The target is a DUF3343 domain-containing protein from the TACK group of archaea. Its binding site is a helix lying beside an exposed β-strand, with loops around them. The binder is a 123-residue nanobody, and residues are numbered sequentially along each chain, not by an antibody scheme. All structures and changes in binding here are computed, not measured.

Target: MERQQAVSVVKEIFECCRFIEGKNIKLMPPNADDVLSKGCQIHIDAKDDDILMDCLEKVAIGNELAMVKEGQLVILYKPLVKLG

Starting binder: QVQLVESGGGLVQAGGSLRLSCAASGSTYSINSTGWYRQAPGKERELVAAINSDGITEYADSVKGRFTISRDNAKNTVYLQMNSLKPEDTAVYYCNFVFLVDGRRGPPKFQYWGKGTPVTVSS

Predicted starting complex, target first:
């Protein structure tokens, strides 16, 4: 996703998802070699918190973002809509 | 929110069989695809078998004819029947679910990985 949207989404998570702390959210810079998305990604340590997971799912839906969950790690990203 | 429960792994002798199960609970979303991946120590995670919402299956060449993927839509459960097991099948097996969110045919999609279930095939 574009950096401006990523910053906005991070602010939304911090404001709307209770008990999240800034150290648990990382805005990842663009990476051309990433298989999920070449733009910015948001990485969240969800720490097996079910309430936080429900909130992150709603944020992803509202911002039309895809999500991957592996263990405690959640990645929010915008998939490539137009390739080529 | 989705929770995945894997079962059926363990220790088995070469030539034996195991059946892996993975049940997804807590989801109100439709399943786009589901399947099994495996990772041996020091190797990359590789696809073993997958099945999509239309029932179309895909298998790794190394397991064709020996492994069968199936699913029970009513239980949101995927199964992997592993026959004629070989020592090279030794790995941690991970189930994977990809859900369609809000019933749309395109993005967003939510992908969940299981914790993994160890399978050891002794010679």
């Amino acid at each position: 996703m574009e950096r401006q949207q990523a910053v906005s989404v991070v602010k939304e998570i911090f404001e709307c998802c209770r008990f999240i702390e800034g150290k648990n959210i990382k805005l990842m810079p663009p990476n051309a070699d990433d298989v999920l998305s070449k733009g910015c990604q948001i990485h969240i340590d969800a720490k097996d918190d079910d309430i936080l997971m429900d909130c992150l799912e709603k944020v992803a839906i509202g911002n039309e973002l895809a999500m991957v969950k592996e263990g405690q790690l959640v990645i929010l990203y915008k998939p490539l809509v137009k390739l080529g | 929110q989705v929770q995945l429960v894997e079962s059926g792994g363990g220790l088995v002798q070469a030539g034996g069989s195991l059946r892996l199960s993975c049940a997804a609970s807590g989801s109100t979303y439709s399943i786009n695809s589901t399947g099994w991946y495996r990772q041996a120590p020091g190797k990359e995670r590789e696809l073993v078998a997958a099945i999509n919402s239309d029932g179309i299956t895909e298998y790794a060449d190394s397991v064709k004819g020996r492994f069968t993927i199936s699913r029970d839509n009513a239980k949101n459960t995927v199964y992997l029947q592993m026959n004629s097991l070989k020592p090279e099948d030794t790995a941690v097996y991970y189930c994977n679910f990809v859900f369609l969110v809000d019933g749309r045919r395109g993005p967003p999609k939510f992908q969940y990985w299981g914790k993994g279930t160890p399978v050891t095939v002794s010679s």

At the start, the binder's K109, Q111 and W113 form backbone hydrogen bonds with the target's strand at M67 and K69, while F110 and Y112 reach toward the helix. Each trial alters the current lead, initially this starting design, and is compared with it.

Judge K109N+Y112N: does binding to the target drop?

Prediction: Yes, sharply, and no reliable pose emerges. In CDR3, K109 bonds through its backbone to the target's M67, while Y112 lies against M67 and K69 and hydrogen-bonds to E57. Asparagine probably cannot replace the ring's surface or reach, though either change could be responsible.

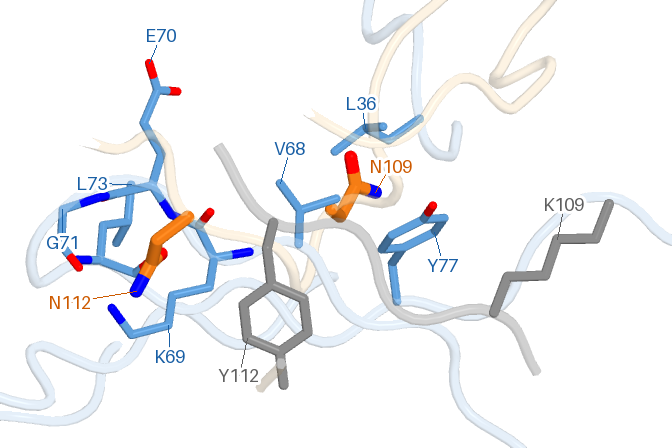
K109N+Y112N overlaid on the lead's pose near target V68, K69 and E70, with old side chains gray, new ones orange and target residues blue. Only one of the repeated predictions is pictured each time, with dashes for its possible hydrogen bonds; some don't hold up in repeat predictions, and the text doesn't count them.

Does R104I+Y112V bind more tightly or more loosely than the current lead?

Prediction: Much more loosely, with no dependable pose. The binder's R104 only grazes the target's E64, but isoleucine removes a positive charge near that acid. Valine at 112 has no hydroxyl to offer E57. The two effects cannot be separated.

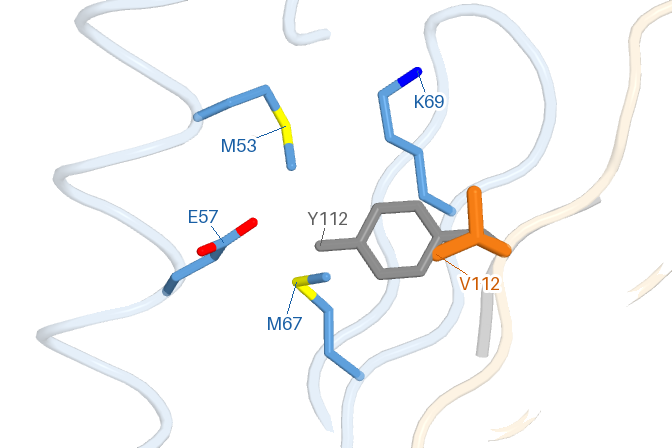
Y112V overlaid on the lead's pose, with target M53, E57, M67 and K69.

Is P108G+K109V an upgrade?

Prediction: No, it is a large downgrade, and the binder's placement becomes uncertain. P108 rests on the target's E64 and L65, just before the paired strand. Glycine gives up that surface and proline's stiffness, which may matter more than valine, whose backbone could in principle still bond to M67.

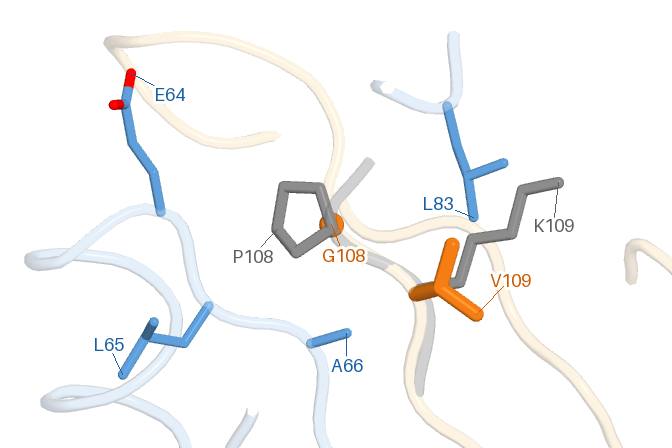
P108G+K109V beside target E64, L65, A66 and L83.

With I56S+G106N, does binding drop?

Prediction: No, it climbs. Neither position 56 in CDR2 nor 106 in CDR3 touches the target steadily, before or after, so the contacts do not explain the gain. Both changes carry forward in the current lead.

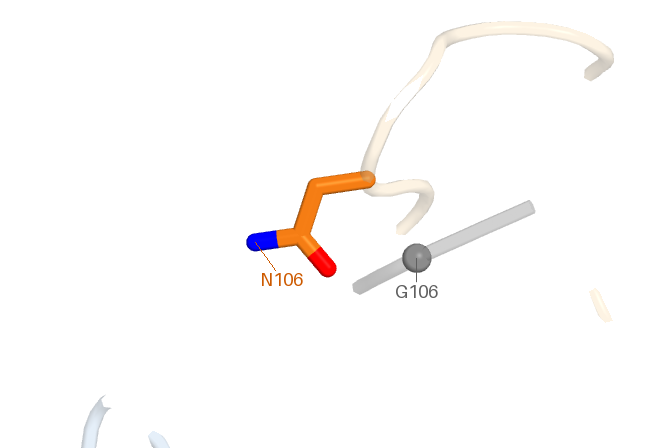
G106N, with no target residue close enough to draw.

Does P108A+F110P tighten or loosen binding?

Prediction: It loosens it greatly, leaving no trustworthy pose. P108 now only brushes the target, but F110 nestles against the target's E57, A60, I61 and M67. Proline removes that ring and a backbone NH in the paired strand, making it the likelier culprit.

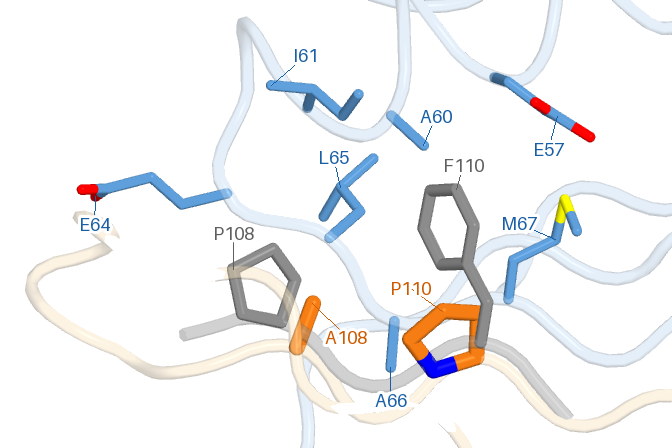
P108A+F110P overlaid on the lead's pose, with target E57, I61, L65 and M67.

Does N52T+P108I improve on the current lead?

Prediction: No, it is far worse, and the complex cannot be modelled with confidence. N52 in CDR2 makes no lasting contact, and P108 only skims the target's E64, L65 and A66. Such light contacts leave the size of the loss unexplained.

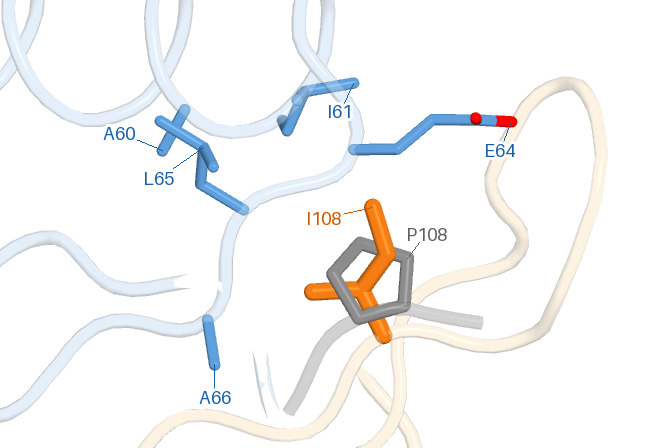
P108I overlaid on the lead's pose, with target I61, E64 and L65.

Judge Y29D+R104P: does binding fall?

Prediction: Yes, steeply, with no convincing pose. Y29 in CDR1 hydrogen-bonds to the target's E57, and aspartate would put like charges near each other. Proline at 104 also removes a positive charge near E64 and constrains the loop. Either could hurt.

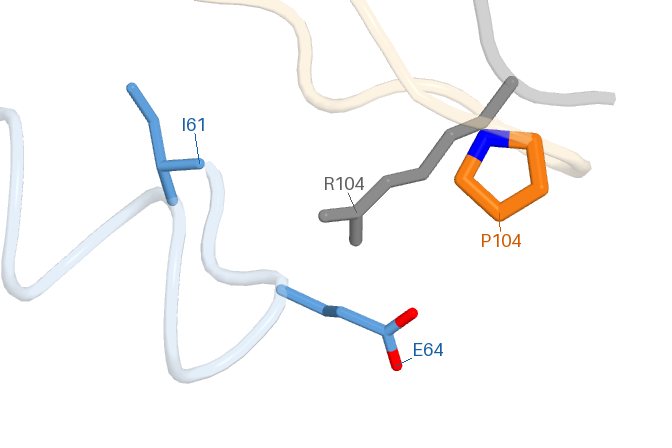
R104P overlaid on the lead's pose, with target I61 and E64.

Is the hold tighter or looser with R104N+Y112T?

Prediction: Far looser, and no clear pose is found. Threonine keeps a hydroxyl at 112 but is probably too short to reach the target's E57 or cover M67 and K69. R104's light touch on I61 and E64 is altered too, so the blame stays shared.

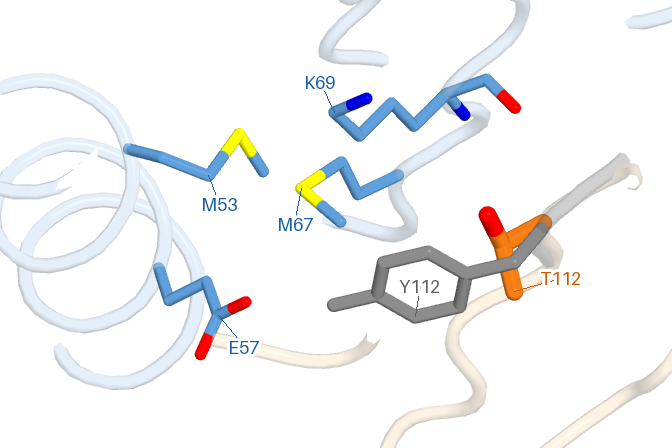
Y112T overlaid on the lead's pose, with target M53, E57, M67 and K69.

Is F110I a step up?

Prediction: No, it is a long step down, without a reliable pose. This single change isolates the ring that sits between the target's I61 and M67. Isoleucine is also hydrophobic, so the site appears to need phenylalanine's size and flat shape as well.

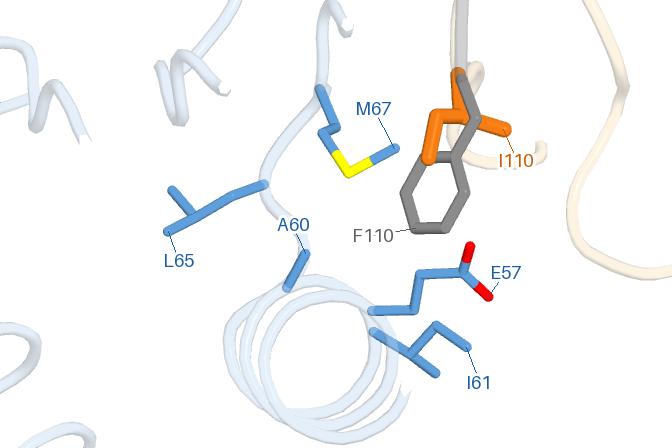
F110I overlaid on the lead's pose, with target E57, A60, I61 and M67.

Does binding drop with F110V+Q111R?

Prediction: Yes, heavily, and the pose is again uncertain. Valine is smaller still than isoleucine, so losing F110 could account for the result. Q111 bonds to the target's M67 and K69 through its backbone and leans on V68, but arginine's own effect there is unknown.

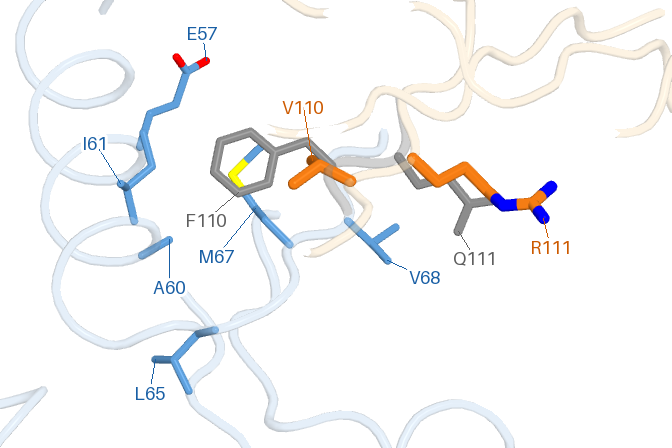
F110V+Q111R overlaid on the lead's pose, with target I61, M67 and V68.

Does N32D bind more tightly or more loosely?

Prediction: Much more loosely, with no settled placement on the target. The change adds a negative charge to CDR1 at a position with no steady target contact, so the contacts offer no explanation.

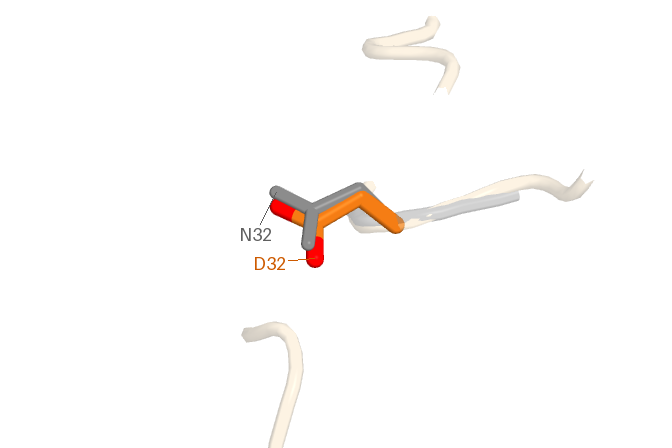
N32D overlaid on the lead's pose, with no target residue close enough to draw.

Is R104S an upgrade?

Prediction: No, it is a major downgrade, lacking a dependable pose. R104 only grazes the target's I61 and E64, yet replacing it is enough. Its charge may suit this acidic stretch, or it may support the loop's shape. This also means the earlier pairs that replaced R104 cannot convict their other change.

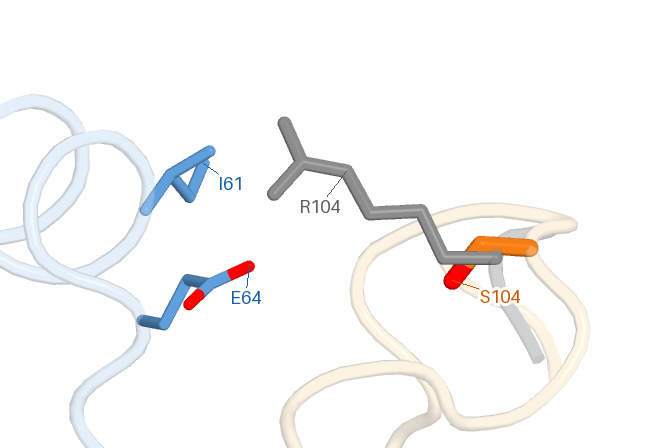
R104S overlaid on the lead's pose, with target I61 and E64.

Judge Y29R+V101M: does binding weaken?

Prediction: Yes, greatly, and no credible pose remains. Arginine could in principle pair with the target's E57 in place of Y29's hydrogen bond, while the longer methionine may crowd I61, where the binder's V101 fits. Neither change is tested alone.

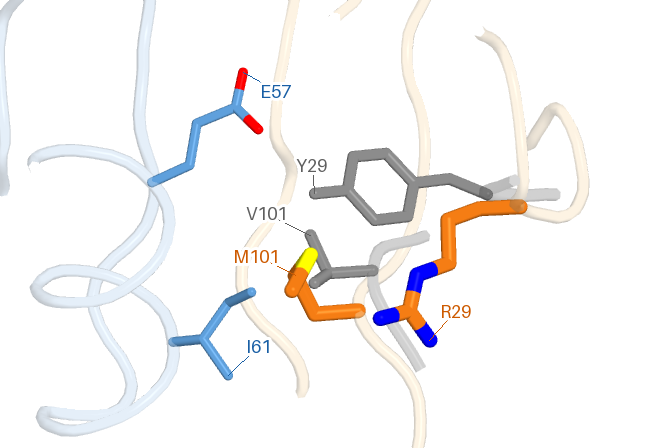
Y29R+V101M overlaid on the lead's pose, with target E57 and I61.

Does N32D+K109T tighten or loosen the hold?

Prediction: It tightens it. D32 still has no steady contact, T109 keeps the backbone bond to the target's M67, and the binder's Q1 gains a hydrogen bond to E57. Since N32D alone fares badly on the same lead, K109T seems to make the difference, perhaps because threonine favors strands or removes a positive charge near the target's K82. Both changes join the current lead.

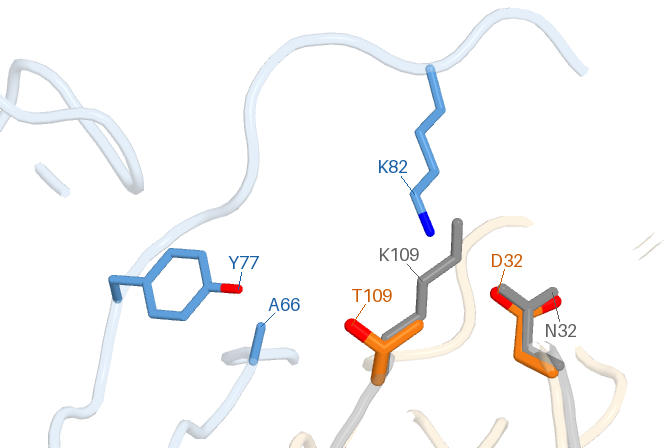
N32D+K109T, with target A66, Y77 and K82.

Is N106G+T109L an upgrade?

Prediction: No, it is a large downgrade. L109 preserves the backbone bond to the target's M67, but restoring glycine at 106 ends a faint contact with K82. The binder's Q1 also loses its hold on M53 and E57. Strand pairing alone is apparently not enough, though which change costs more is unclear.

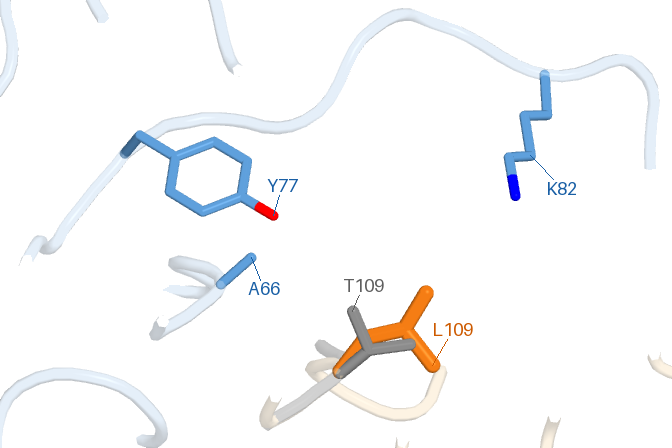
T109L beside target A66, Y77 and K82.

With T109Y, does binding drop?

Prediction: No, it rises. Tyrosine keeps the backbone bond to the target's M67 and adds packing against A66, P79 and L83, a hydrophobic patch that threonine leaves unused. The binder's V98 and R105 also settle against L83, with R105 hydrogen-bonding to its backbone, while F110 loses contact with A60. The broad ring plausibly helps draw the target's tail into the interface. Y109 carries forward.

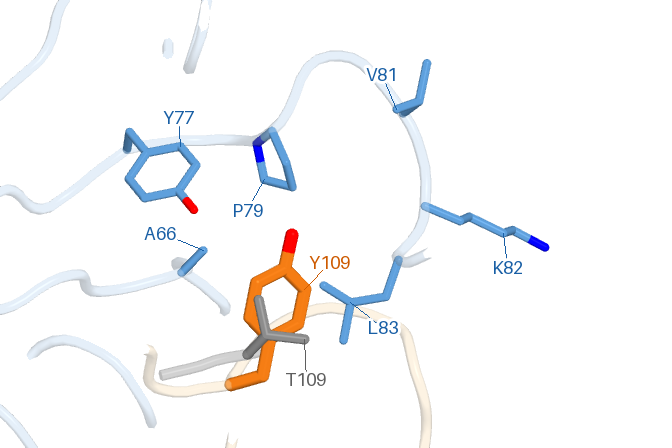
T109Y among target A66, Y77, P79, V81, K82 and L83.

Does D32R bind more tightly or more loosely than the current lead?

Prediction: Far more loosely. D32 just brushes the target's L83, and arginine just brushes L83 and G84. Elsewhere, the binder's R105 lets go of L83 and P107 leaves L65, although Y29 regains its bond to E57 and F110 returns to A60. A long, positive side chain may disturb the arrangement of CDR3 against the tail.

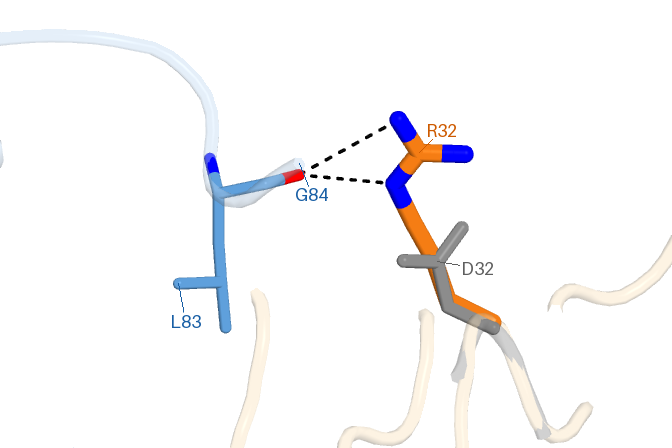
D32R beside target L83 and G84.

Is N52T+P108I an upgrade on this lead?

Prediction: No, it is a sideways move. T52 stays clear of the target, while I108 extends proline's contact with the target's I61 to E64 and L65. The binder's R104 gains packing and a hydrogen bond at G62, and Y29 bonds to E57, but V98 and R105 lose L83. Gains and losses seem to cancel, and the pair is not kept. Its much poorer showing earlier suggests that tolerance depends on the rest of the binder.

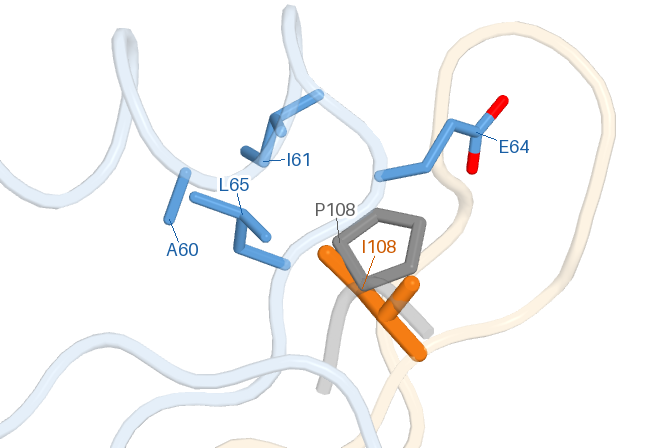
P108I beside target A60, I61, E64 and L65.

The best design overall carries N32D+I56S+G106N+K109Y. It is predicted to bind far better than the start, with a confidently modelled interface.

Final binder: QVQLVESGGGLVQAGGSLRLSCAASGSTYSIDSTGWYRQAPGKERELVAAINSDGSTEYADSVKGRFTISRDNAKNTVYLQMNSLKPEDTAVYYCNFVFLVDGRRNPPYFQYWGKGTPVTVSS

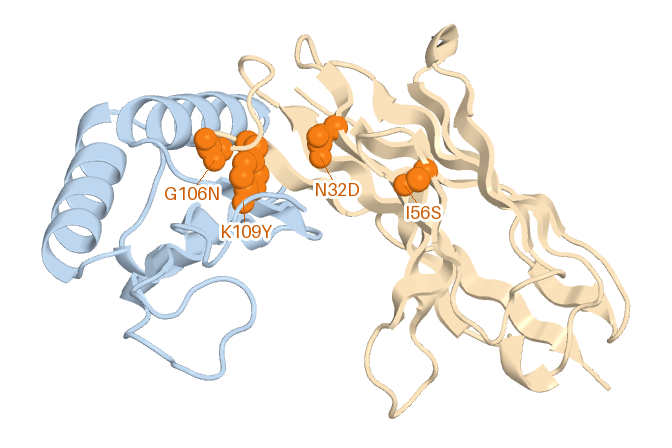
The final complex, with the target pale blue, the binder pale orange and side chains that differ from the start as orange spheres.

The predictions favor a binder that pairs its backbone with the target's M67 and K69, through positions 109, 111 and 113, and sets aromatic side chains along that strand. Tyrosine at 109 covers the target's A66, P79 and L83, and phenylalanine at 110 fits against E57, I61 and M67. Tyrosine at 112 covers M53, M67 and K69 while bonding to E57, although it is never changed alone.

Around that core, the models favor compact nonpolar contacts from the binder's V101 and P108 to the target's I61, from P107 to L65 and P79, and from V98 to L83. Polar partners complete the rim: Q1 for the target's E57, R45 for E70, and R105 for the backbone of L83.

The predictions argue against smaller side chains at 110 or 112, arginine at 32, and replacing R104, however slight its contacts look. They also favor judging changes in context, since aspartate at 32 fares badly alone yet belongs to the best design.